# An antibody Fv against a helical face of a universal stress protein

An arginine on one of the target's helices sits at the centre of this site, with three loops of the antibody converging on it. The target is a universal stress protein from Hyphomicrobiales, and the binder is an antibody Fv. All structures and outcomes here are computed, and none has been checked by experiment.

Target sequence: MAGGKRLLCCVNGSAHAVRAVELACRLGPALGLGLTFLVVNHLRSASGFPPIRALQPEEAKEILDTAVRYARTHGIHDVGAEALEAADVAACVLDYARTRDIEHIVVGTGNPPFIGRLLIGSVSEAIVSGAHCPVTVAR

Starting binder: VH: QVQLKESGPGLVAPSQSLSITCTVSGFSLTEYSVHWVRQPPGKGLEWLGVIFSLGNTAYNSALMSRLSINRDNSKSQVFLKLNSLQTDDTAIYYCARLEFLGEESRDYWGQGTLVTVSA VL: DIQMTQSPASLSASVGETVTITCRASENVKKFLAWYQHKQGKSPQLLVYNAKNLAEGVPSRFSGSGSGTQFSLKINSLQPEDFGSYYCQHDYDAPFTFGGGTKLEIK

A model of the two together, with the target as the first chain:
Amino acid sequence: MAGGKRLLCCVNGSAHAVRAVELACRLGPALGLGLTFLVVNHLRSASGFPPIRALQPEEAKEILDTAVRYARTHGIHDVGAEALEAADVAACVLDYARTRDIEHIVVGTGNPPFIGRLLIGSVSEAIVSGAHCPVTVAR
Amino acid sequence: QVQLKESGPGLVAPSQSLSITCTVSGFSLTEYSVHWVRQPPGKGLEWLGVIFSLGNTAYNSALMSRLSINRDNSKSQVFLKLNSLQTDDTAIYYCARLEFLGEESRDYWGQGTLVTVSA
Amino acid sequence: DIQMTQSPASLSASVGETVTITCRASENVKKFLAWYQHKQGKSPQLLVYNAKNLAEGVPSRFSGSGSGTQFSLKINSLQPEDFGSYYCQHDYDAPFTFGGGTKLEIK
């Protein structure tokens, strides 16, 4: 498994993910942690149909490639990336973090409702509520 | 408001060392990487190296035995040193802040400083 | 080091023409390629990043394409201010090498 202690940065495809990547690249080295970027491709189900991915597999790869490139162009060499699929995105992130002994999680604010821009999205909120380790929300 | 400016010696003799200072303003060296690029007369752009926001460096492989990049964060200065100069080190030397993430992508370059290596 | 091979080395064209410049990487750089314009007496200026995205303030007559090892910069309807030199640079992993350049001259 991972040899060193790690910070997990959750990314999606939104502008909010950019802030999370930027913060993770500053915070990880400051804490002495290697970085792992994670995208969880949401599997949506409809009765009588196979699950539908929120992202094409190439889109998930492109999100991760961009994050890893950002880390490399900022001098971070201990960086990894993983793409997962799940019906429950927050649970997937939390299970990953627990099983990999992640020491810190960075998430974006998500896509909160228009009126509630001061609130975080439901996935990010669930991650904050359920994490076994510190969570930083990038705004 | 982001600005970079190179200050170099102008004329240097072969076998000596070149030192160029890049003074930056409008951003912190601990937040952004600074790259060095040169252009010999009549030739193309050549990437020389980078000092990353974390303070570590990477260099052009052909030059790495002669090249070093350092910084003084409190003075907002980045230093390029090139040893054992040859006449083909004559070039305009630039420092630059390059940005490659997100929907906002803008580069910032100094004006460049000409360094001539001649006996 | 990843080598960037740029073609053609020089190109003559008239105002209003459309030109295409190509860049080949010796290794897969995914989408991480930038294009720069460099006019004599000026500093270089970013035109395109991530192969296809126009930088701030760049006119829409410029477009980038490609991925992996093959990339192109297209300039539609050349204007007098477009003459100068053009460079590709990969930004995949250090060293961040440039192509040899293309000098675009007025015919």

Numbering runs sequentially along each chain, without an antibody numbering scheme. Binder residues are marked heavy or light, and unmarked residues belong to the target.

The arginine is Arg69. In the starting model it forms a salt bridge with light Asp91, hydrogen-bonds to light Asn50 and the backbone of heavy Phe100, and lies against light Phe32. Earlier in the same helix, Glu62 and Asp65 face light CDR1. At the helix end, Thr73, His74 and Gly75 meet heavy CDR2, while heavy CDR3 reaches across to Val18 and Glu22 on a neighbouring helix. Each mutant is made from the running best and compared with it.

## The helix end and the light-chain loops

The heavy Phe52 to Trp mutant should bind the target far less avidly than the running best, at this point the starting design. The phenylalanine in heavy CDR2 rests on Thr73, His74 and Gly75, whereas the tryptophan mutant has no reliable docked position. The larger indole probably cannot fit so close to the target's backbone.

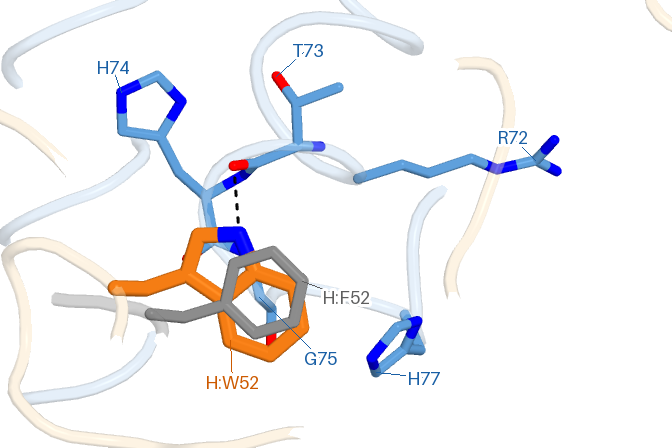
Heavy Phe52 to Trp beside Thr73, His74 and Gly75, with the old side chain in gray, the new one in orange and target residues in blue. Throughout, dashed lines are the polar contacts of just the one model drawn; the text follows the consensus of the predictions, so the two can differ.

With light Val29 to Ile and light Tyr92 to Phe, the prediction is that the running best is outperformed. Light position 29 makes no persistent contact with either side chain, and light position 92 only grazes Arg69 and Arg72, with or without its hydroxyl. The contacts do not explain the gain, and both replacements are carried forward.

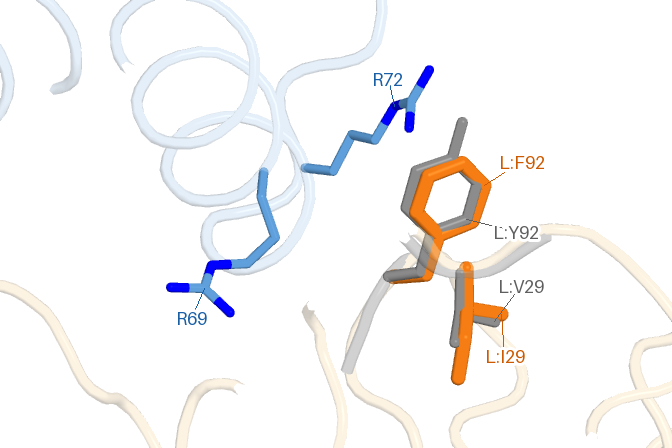
Light Tyr92 to Phe and light Val29 to Ile, with Arg69 and Arg72.

Light Lys31 to Asp yields a much looser predicted binder. The lysine in light CDR1 forms a salt bridge with Glu62 and a hydrogen bond to Thr66, and without it the model finds no convincing complex. Aspartate is shorter and brings negative charge toward Glu62, so attraction presumably turns into repulsion.

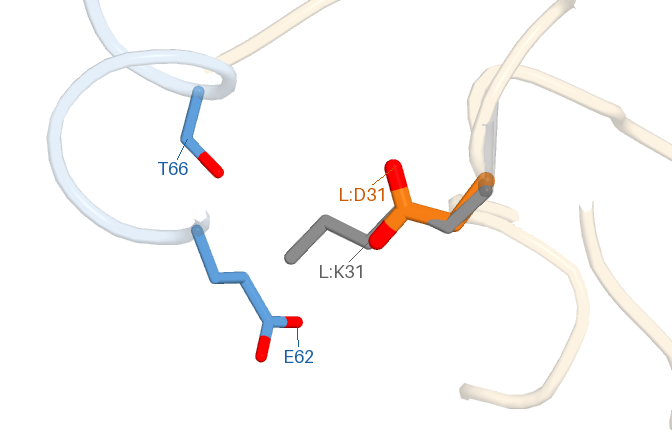
Light Lys31 to Asp, laid onto the earlier design's pose, with Glu62 and Thr66.

A binder carrying heavy Gly102 to Asp and light Phe32 to Tyr is predicted to underperform the running best by a wide margin. The glycine has no stable contact, while the phenylalanine covers Asp65, Thr66 and Arg69. The mutant cannot be placed with confidence. An added hydroxyl might crowd the helix, or heavy CDR3 might need glycine's flexibility, and the pair leaves this open.

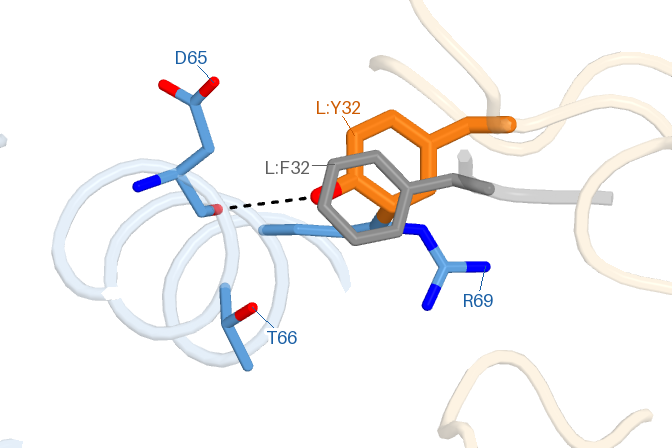
Light Phe32 to Tyr, with Asp65, Thr66 and Arg69.

The light Lys30 to Asp mutant should bind far more weakly than the running best. This lysine lies along Asp65 and forms a salt bridge with it, but also sits near the like charge of Lys61. Aspartate leaves no dependable pose, which suggests that pairing with Asp65 matters more than relieving any repulsion from Lys61.

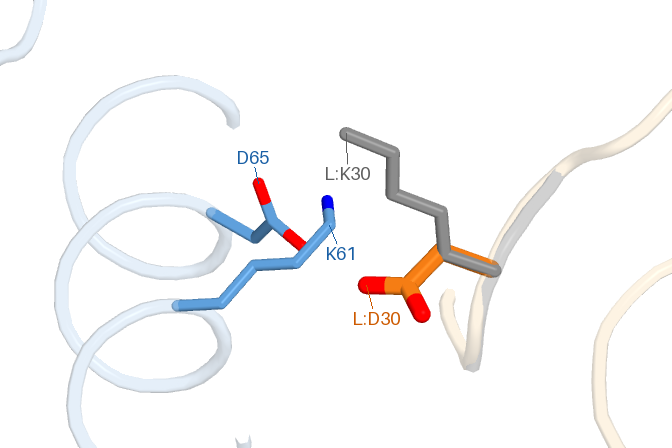
Light Lys30 to Asp, laid onto the earlier design's pose, with Lys61 and Asp65.

## Between the helices and around Arg69

If heavy Leu101 goes to Met, the running best is expected to be overtaken. The leucine in heavy CDR3 touches Val18, Glu22 and Tyr70. Methionine keeps Val18 and Tyr70, gives up Glu22, and adds Val21 and Thr66. Its longer, flexible side chain seems to reach further into the largely nonpolar groove between the helices. This mutant becomes the running best.

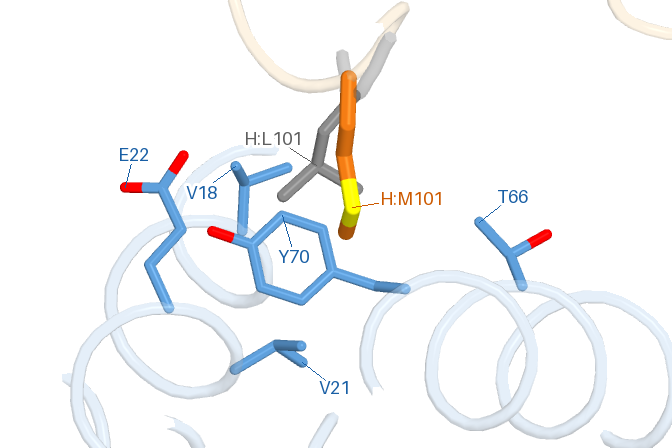
Heavy Leu101 to Met among Val18, Val21, Glu22, Thr66 and Tyr70.

Light Phe32 to Leu and light Asp91 to Gly together yield a far looser binder in the model. Both original residues lie against Arg69, the ring also spanning Asp65 and Thr66 and the carboxylate supplying a salt bridge. No credible pose remains. The arginine loses an aromatic neighbour and its counter-charge at once, so either loss could be responsible.

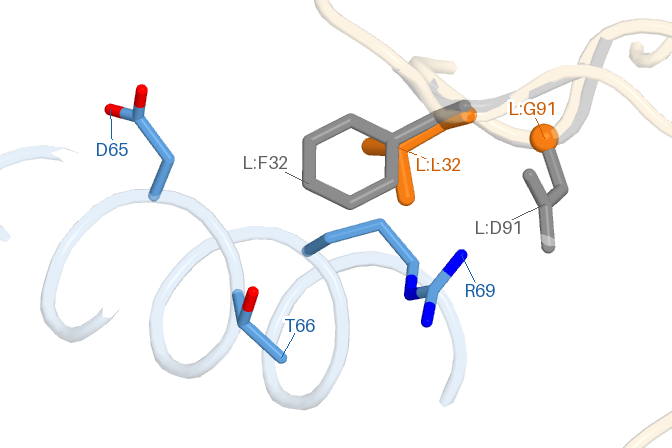
Light Phe32 to Leu and light Asp91 to Gly, laid onto the earlier design's pose, with Asp65, Thr66 and Arg69.

Carrying heavy Met101 to Phe and light Leu33 to Val, the binder is predicted to outperform the running best. Phenylalanine keeps all the methionine's partners and recovers Glu22. Nearby, heavy Ser53 gains a hydrogen bond to His74 and heavy Glu99 settles against Tyr70. Light position 33 has no lasting target contact before or after. Fuller packing of the groove is a plausible explanation, although an indirect effect of the valine cannot be excluded. Both replacements are kept.

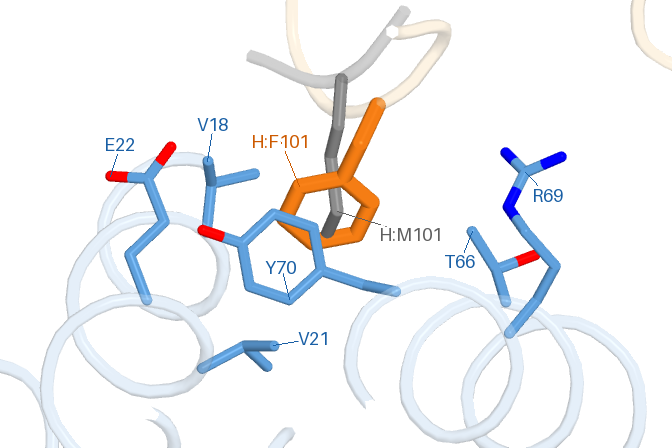
Heavy Met101 to Phe among Val18, Val21, Glu22, Thr66 and Tyr70.

The mutant with heavy Phe52 to Leu and light Phe92 to Asp should bind less avidly than the running best. Leucine still touches Thr73, His74 and Gly75, the aspartate makes a new salt bridge with Arg72, and the backbones of heavy Leu54 and His74 become hydrogen-bonded. However, light Lys30 loses its bridge to Asp65, and light Asp91 no longer packs against Arg69. The new contacts apparently fail to make up for the old, though the cost cannot be assigned to one replacement.

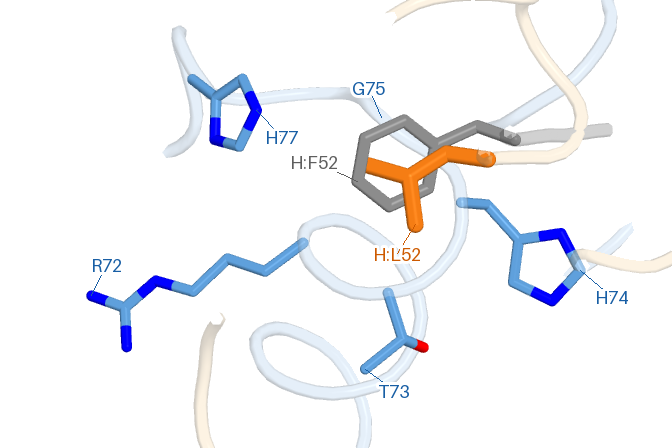
Heavy Phe52 to Leu, with Thr73, His74 and Gly75.

If heavy Phe101 goes to Leu and light Asp91 to Tyr, the running best is expected to remain much the better binder. The ring in the groove and the salt bridge to Arg69 both go, and the docking becomes uncertain. Leucine at heavy position 101 is compatible with a docked complex in the starting design, so suspicion falls mainly on the bulky, uncharged tyrosine beside Arg69.

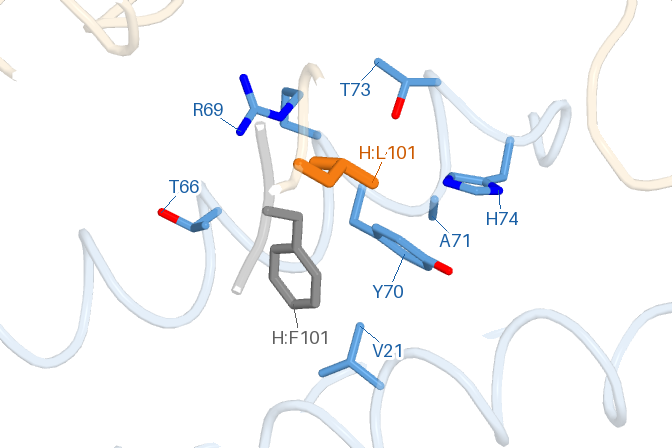
Heavy Phe101 to Leu, laid onto the earlier design's pose, with Val21, Thr66, Arg69 and Tyr70.

## Around Thr73 and His74

Heavy Phe52 to Thr with heavy Phe100 to Glu yields a much weaker predicted binder. Threonine reaches only His74, giving up Thr73 and Gly75, while the glutamate preserves the backbone hydrogen bond to Arg69. Heavy Ser33 switches from the Thr73 backbone to His74, heavy Ser53 lets go of His74, and heavy Leu54 slides from Pro29 to Cys25 and Arg26. Threonine may be too small to seat the loop, but the added charge could also contribute.

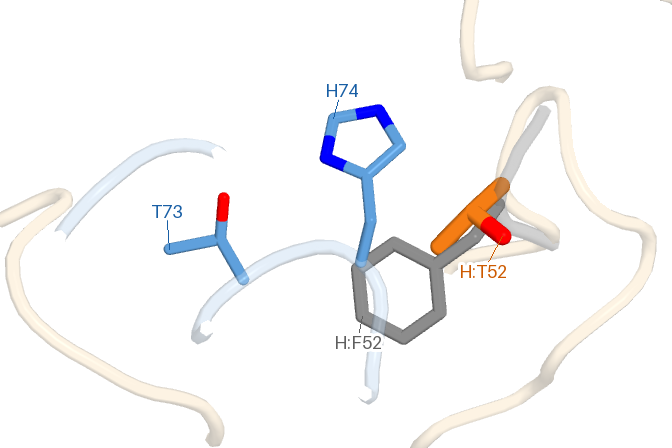
Heavy Phe52 to Thr, with the old binder laid onto the new pose, beside Thr73 and His74.

The binder carrying light Phe96 to Leu falls far short of the running best in predicted binding. The ring in light CDR3 rests on Thr73, and leucine makes no sustained contact. Heavy Ser33 and heavy Ser53 lose their hydrogen bonds, and heavy Phe52 comes off Gly75. New hydrogen bonds from heavy Asn56 to the His74 backbone and from the light Phe92 backbone to Arg72 do not compensate. This one ring appears to help position the helix end against the heavy chain.

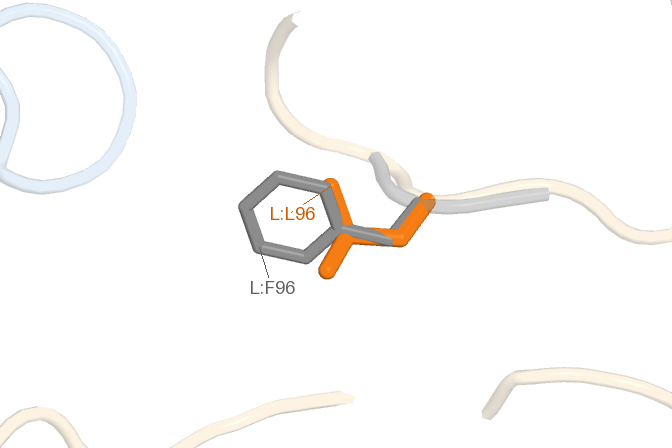
Light Phe96 to Leu, with the old binder laid onto the new pose and no target residue near enough to draw.

The mutant combining heavy Phe100 to Met with light Phe96 to Leu should also bind far less avidly than the running best. Methionine keeps the backbone bond to Arg69 and adds packing on Arg69, Tyr70 and Thr73. Yet the leucine again misses Thr73, the same serine hydrogen bonds break, and heavy Leu54 leaves Ile76. Since the leucine alone is predicted to be very costly, we learn only that methionine does not rescue it.

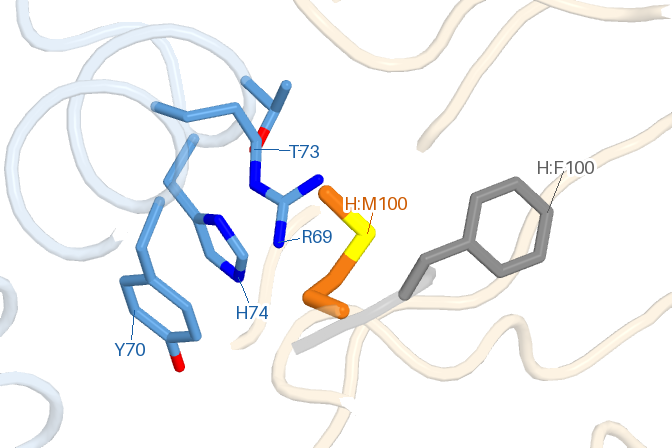
Heavy Phe100 to Met, with Arg69, Tyr70, Thr73 and His74.

## Heavy CDR2, from Pro29 to Gly75

If heavy Leu54 goes to Tyr, the running best is expected to stay ahead. Leucine nestles among Pro29, His74 and Ile76. Tyrosine keeps Pro29 but reaches toward Cys25 and Arg26, packing on both and hydrogen-bonding to their backbone. It abandons His74 and Ile76, and heavy Asn56 no longer packs on Gly75. A compact side chain close to the loop after the helix seems preferable to these more distant bonds.

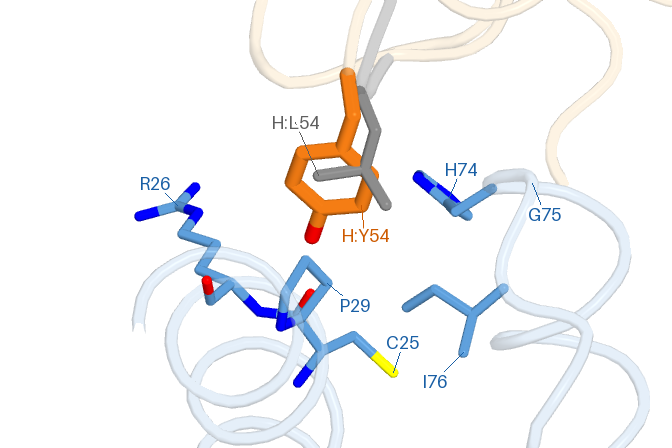
Heavy Leu54 to Tyr, with Cys25, Arg26, Pro29, His74 and Ile76.

Heavy Phe52 to Asn yields a far looser modelled binder. Asparagine touches His74 and hydrogen-bonds to its backbone, but leaves Thr73 and Gly75 uncovered. The pose shifts, heavy Ser33 loses the Thr73 backbone, and heavy Leu54 parts from Pro29 and Ile76. A polar bond looks a poor substitute for the ring's broad, flat surface.

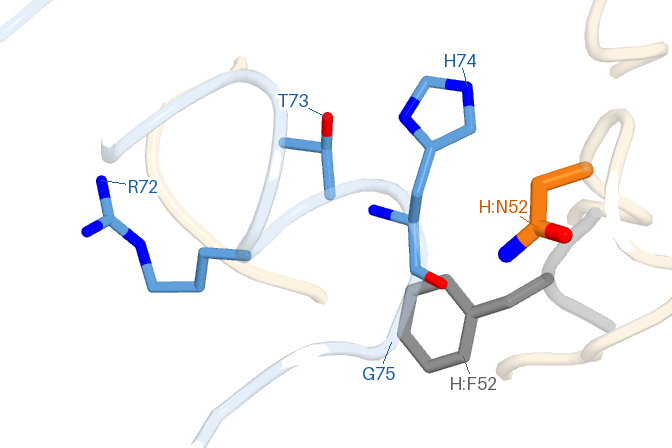
Heavy Phe52 to Asn, with Thr73, His74 and Gly75.

A binder carrying heavy Leu54 to Val and light Phe92 to Met roughly matches the running best in predicted binding. Valine stays on Pro29 and exchanges His74 and Ile76 for Gly75, so it remains a compact hydrophobic contact with the same loop. Methionine, like phenylalanine, only brushes Arg69 and Arg72. Both look tolerated, unless opposite effects cancel, and neither is carried forward.

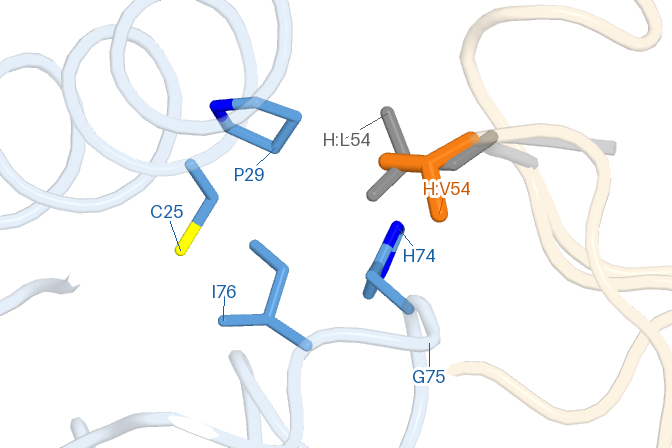
Heavy Leu54 to Val, with Pro29, His74, Gly75 and Ile76.

The mutant with heavy Phe52 to Ile and heavy Phe100 to Ser should bind much less avidly than the running best. The first ring covers Thr73 to Gly75, the second residue binds Arg69 through its backbone, and the mutant has no trustworthy pose. Branched isoleucine may sit poorly on the helix end, and serine may leave heavy CDR3 less well supported, but their effects cannot be separated.

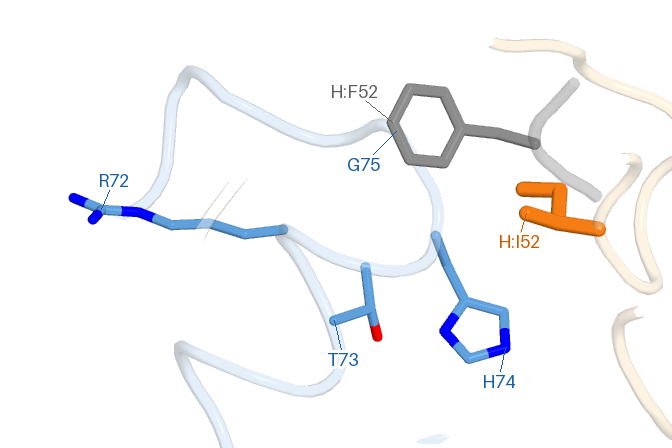
Heavy Phe52 to Ile, with Thr73, His74 and Gly75.

## What this surface asks of a binder

The best design overall differs from the start by heavy Leu101 to Phe, light Val29 to Ile, light Leu33 to Val and light Tyr92 to Phe. Its interface is modelled with confidence, and it is predicted to bind far better than the starting design.

Final binder: VH: QVQLKESGPGLVAPSQSLSITCTVSGFSLTEYSVHWVRQPPGKGLEWLGVIFSLGNTAYNSALMSRLSINRDNSKSQVFLKLNSLQTDDTAIYYCARLEFFGEESRDYWGQGTLVTVSA VL: DIQMTQSPASLSASVGETVTITCRASENIKKFVAWYQHKQGKSPQLLVYNAKNLAEGVPSRFSGSGSGTQFSLKINSLQPEDFGSYYCQHDFDAPFTFGGGTKLEIK

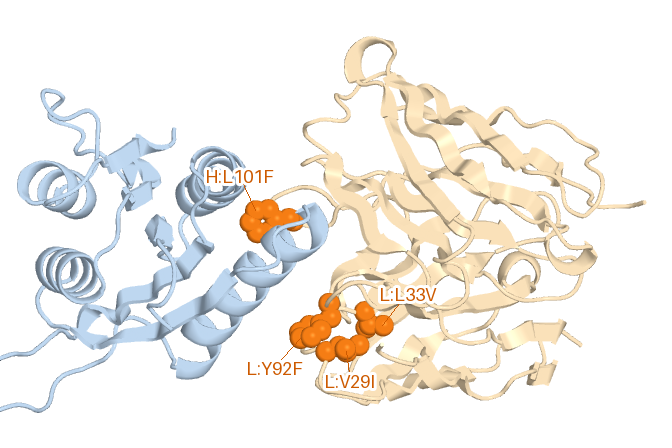
The whole final complex, with the target in pale blue, the binder in pale orange and the side chains that differ from the start as orange spheres.

The predictions favor a large hydrophobic side chain at heavy position 101, filling the groove lined by Val18, Val21, Thr66 and Tyr70. Methionine improves on leucine there, and phenylalanine features in the best design. They favor lysines at light positions 30 and 31, opposite Asp65 and Glu62. They also favor keeping light Asp91 and light Phe32 around Arg69, although those two are only ever replaced alongside other residues.

At the helix end, the models prefer phenylalanine at both heavy position 52 and light position 96, with a compact aliphatic residue at heavy position 54. Light position 92 is peripheral and accepts phenylalanine or methionine.

The predictions argue against negative charge facing the acidic stretch of the helix, and against enlarging or shrinking heavy Phe52 or shrinking light Phe96. They also discourage accepting a new hydrogen bond or salt bridge when it comes at the expense of the established contacts along the helix and the loop that follows it.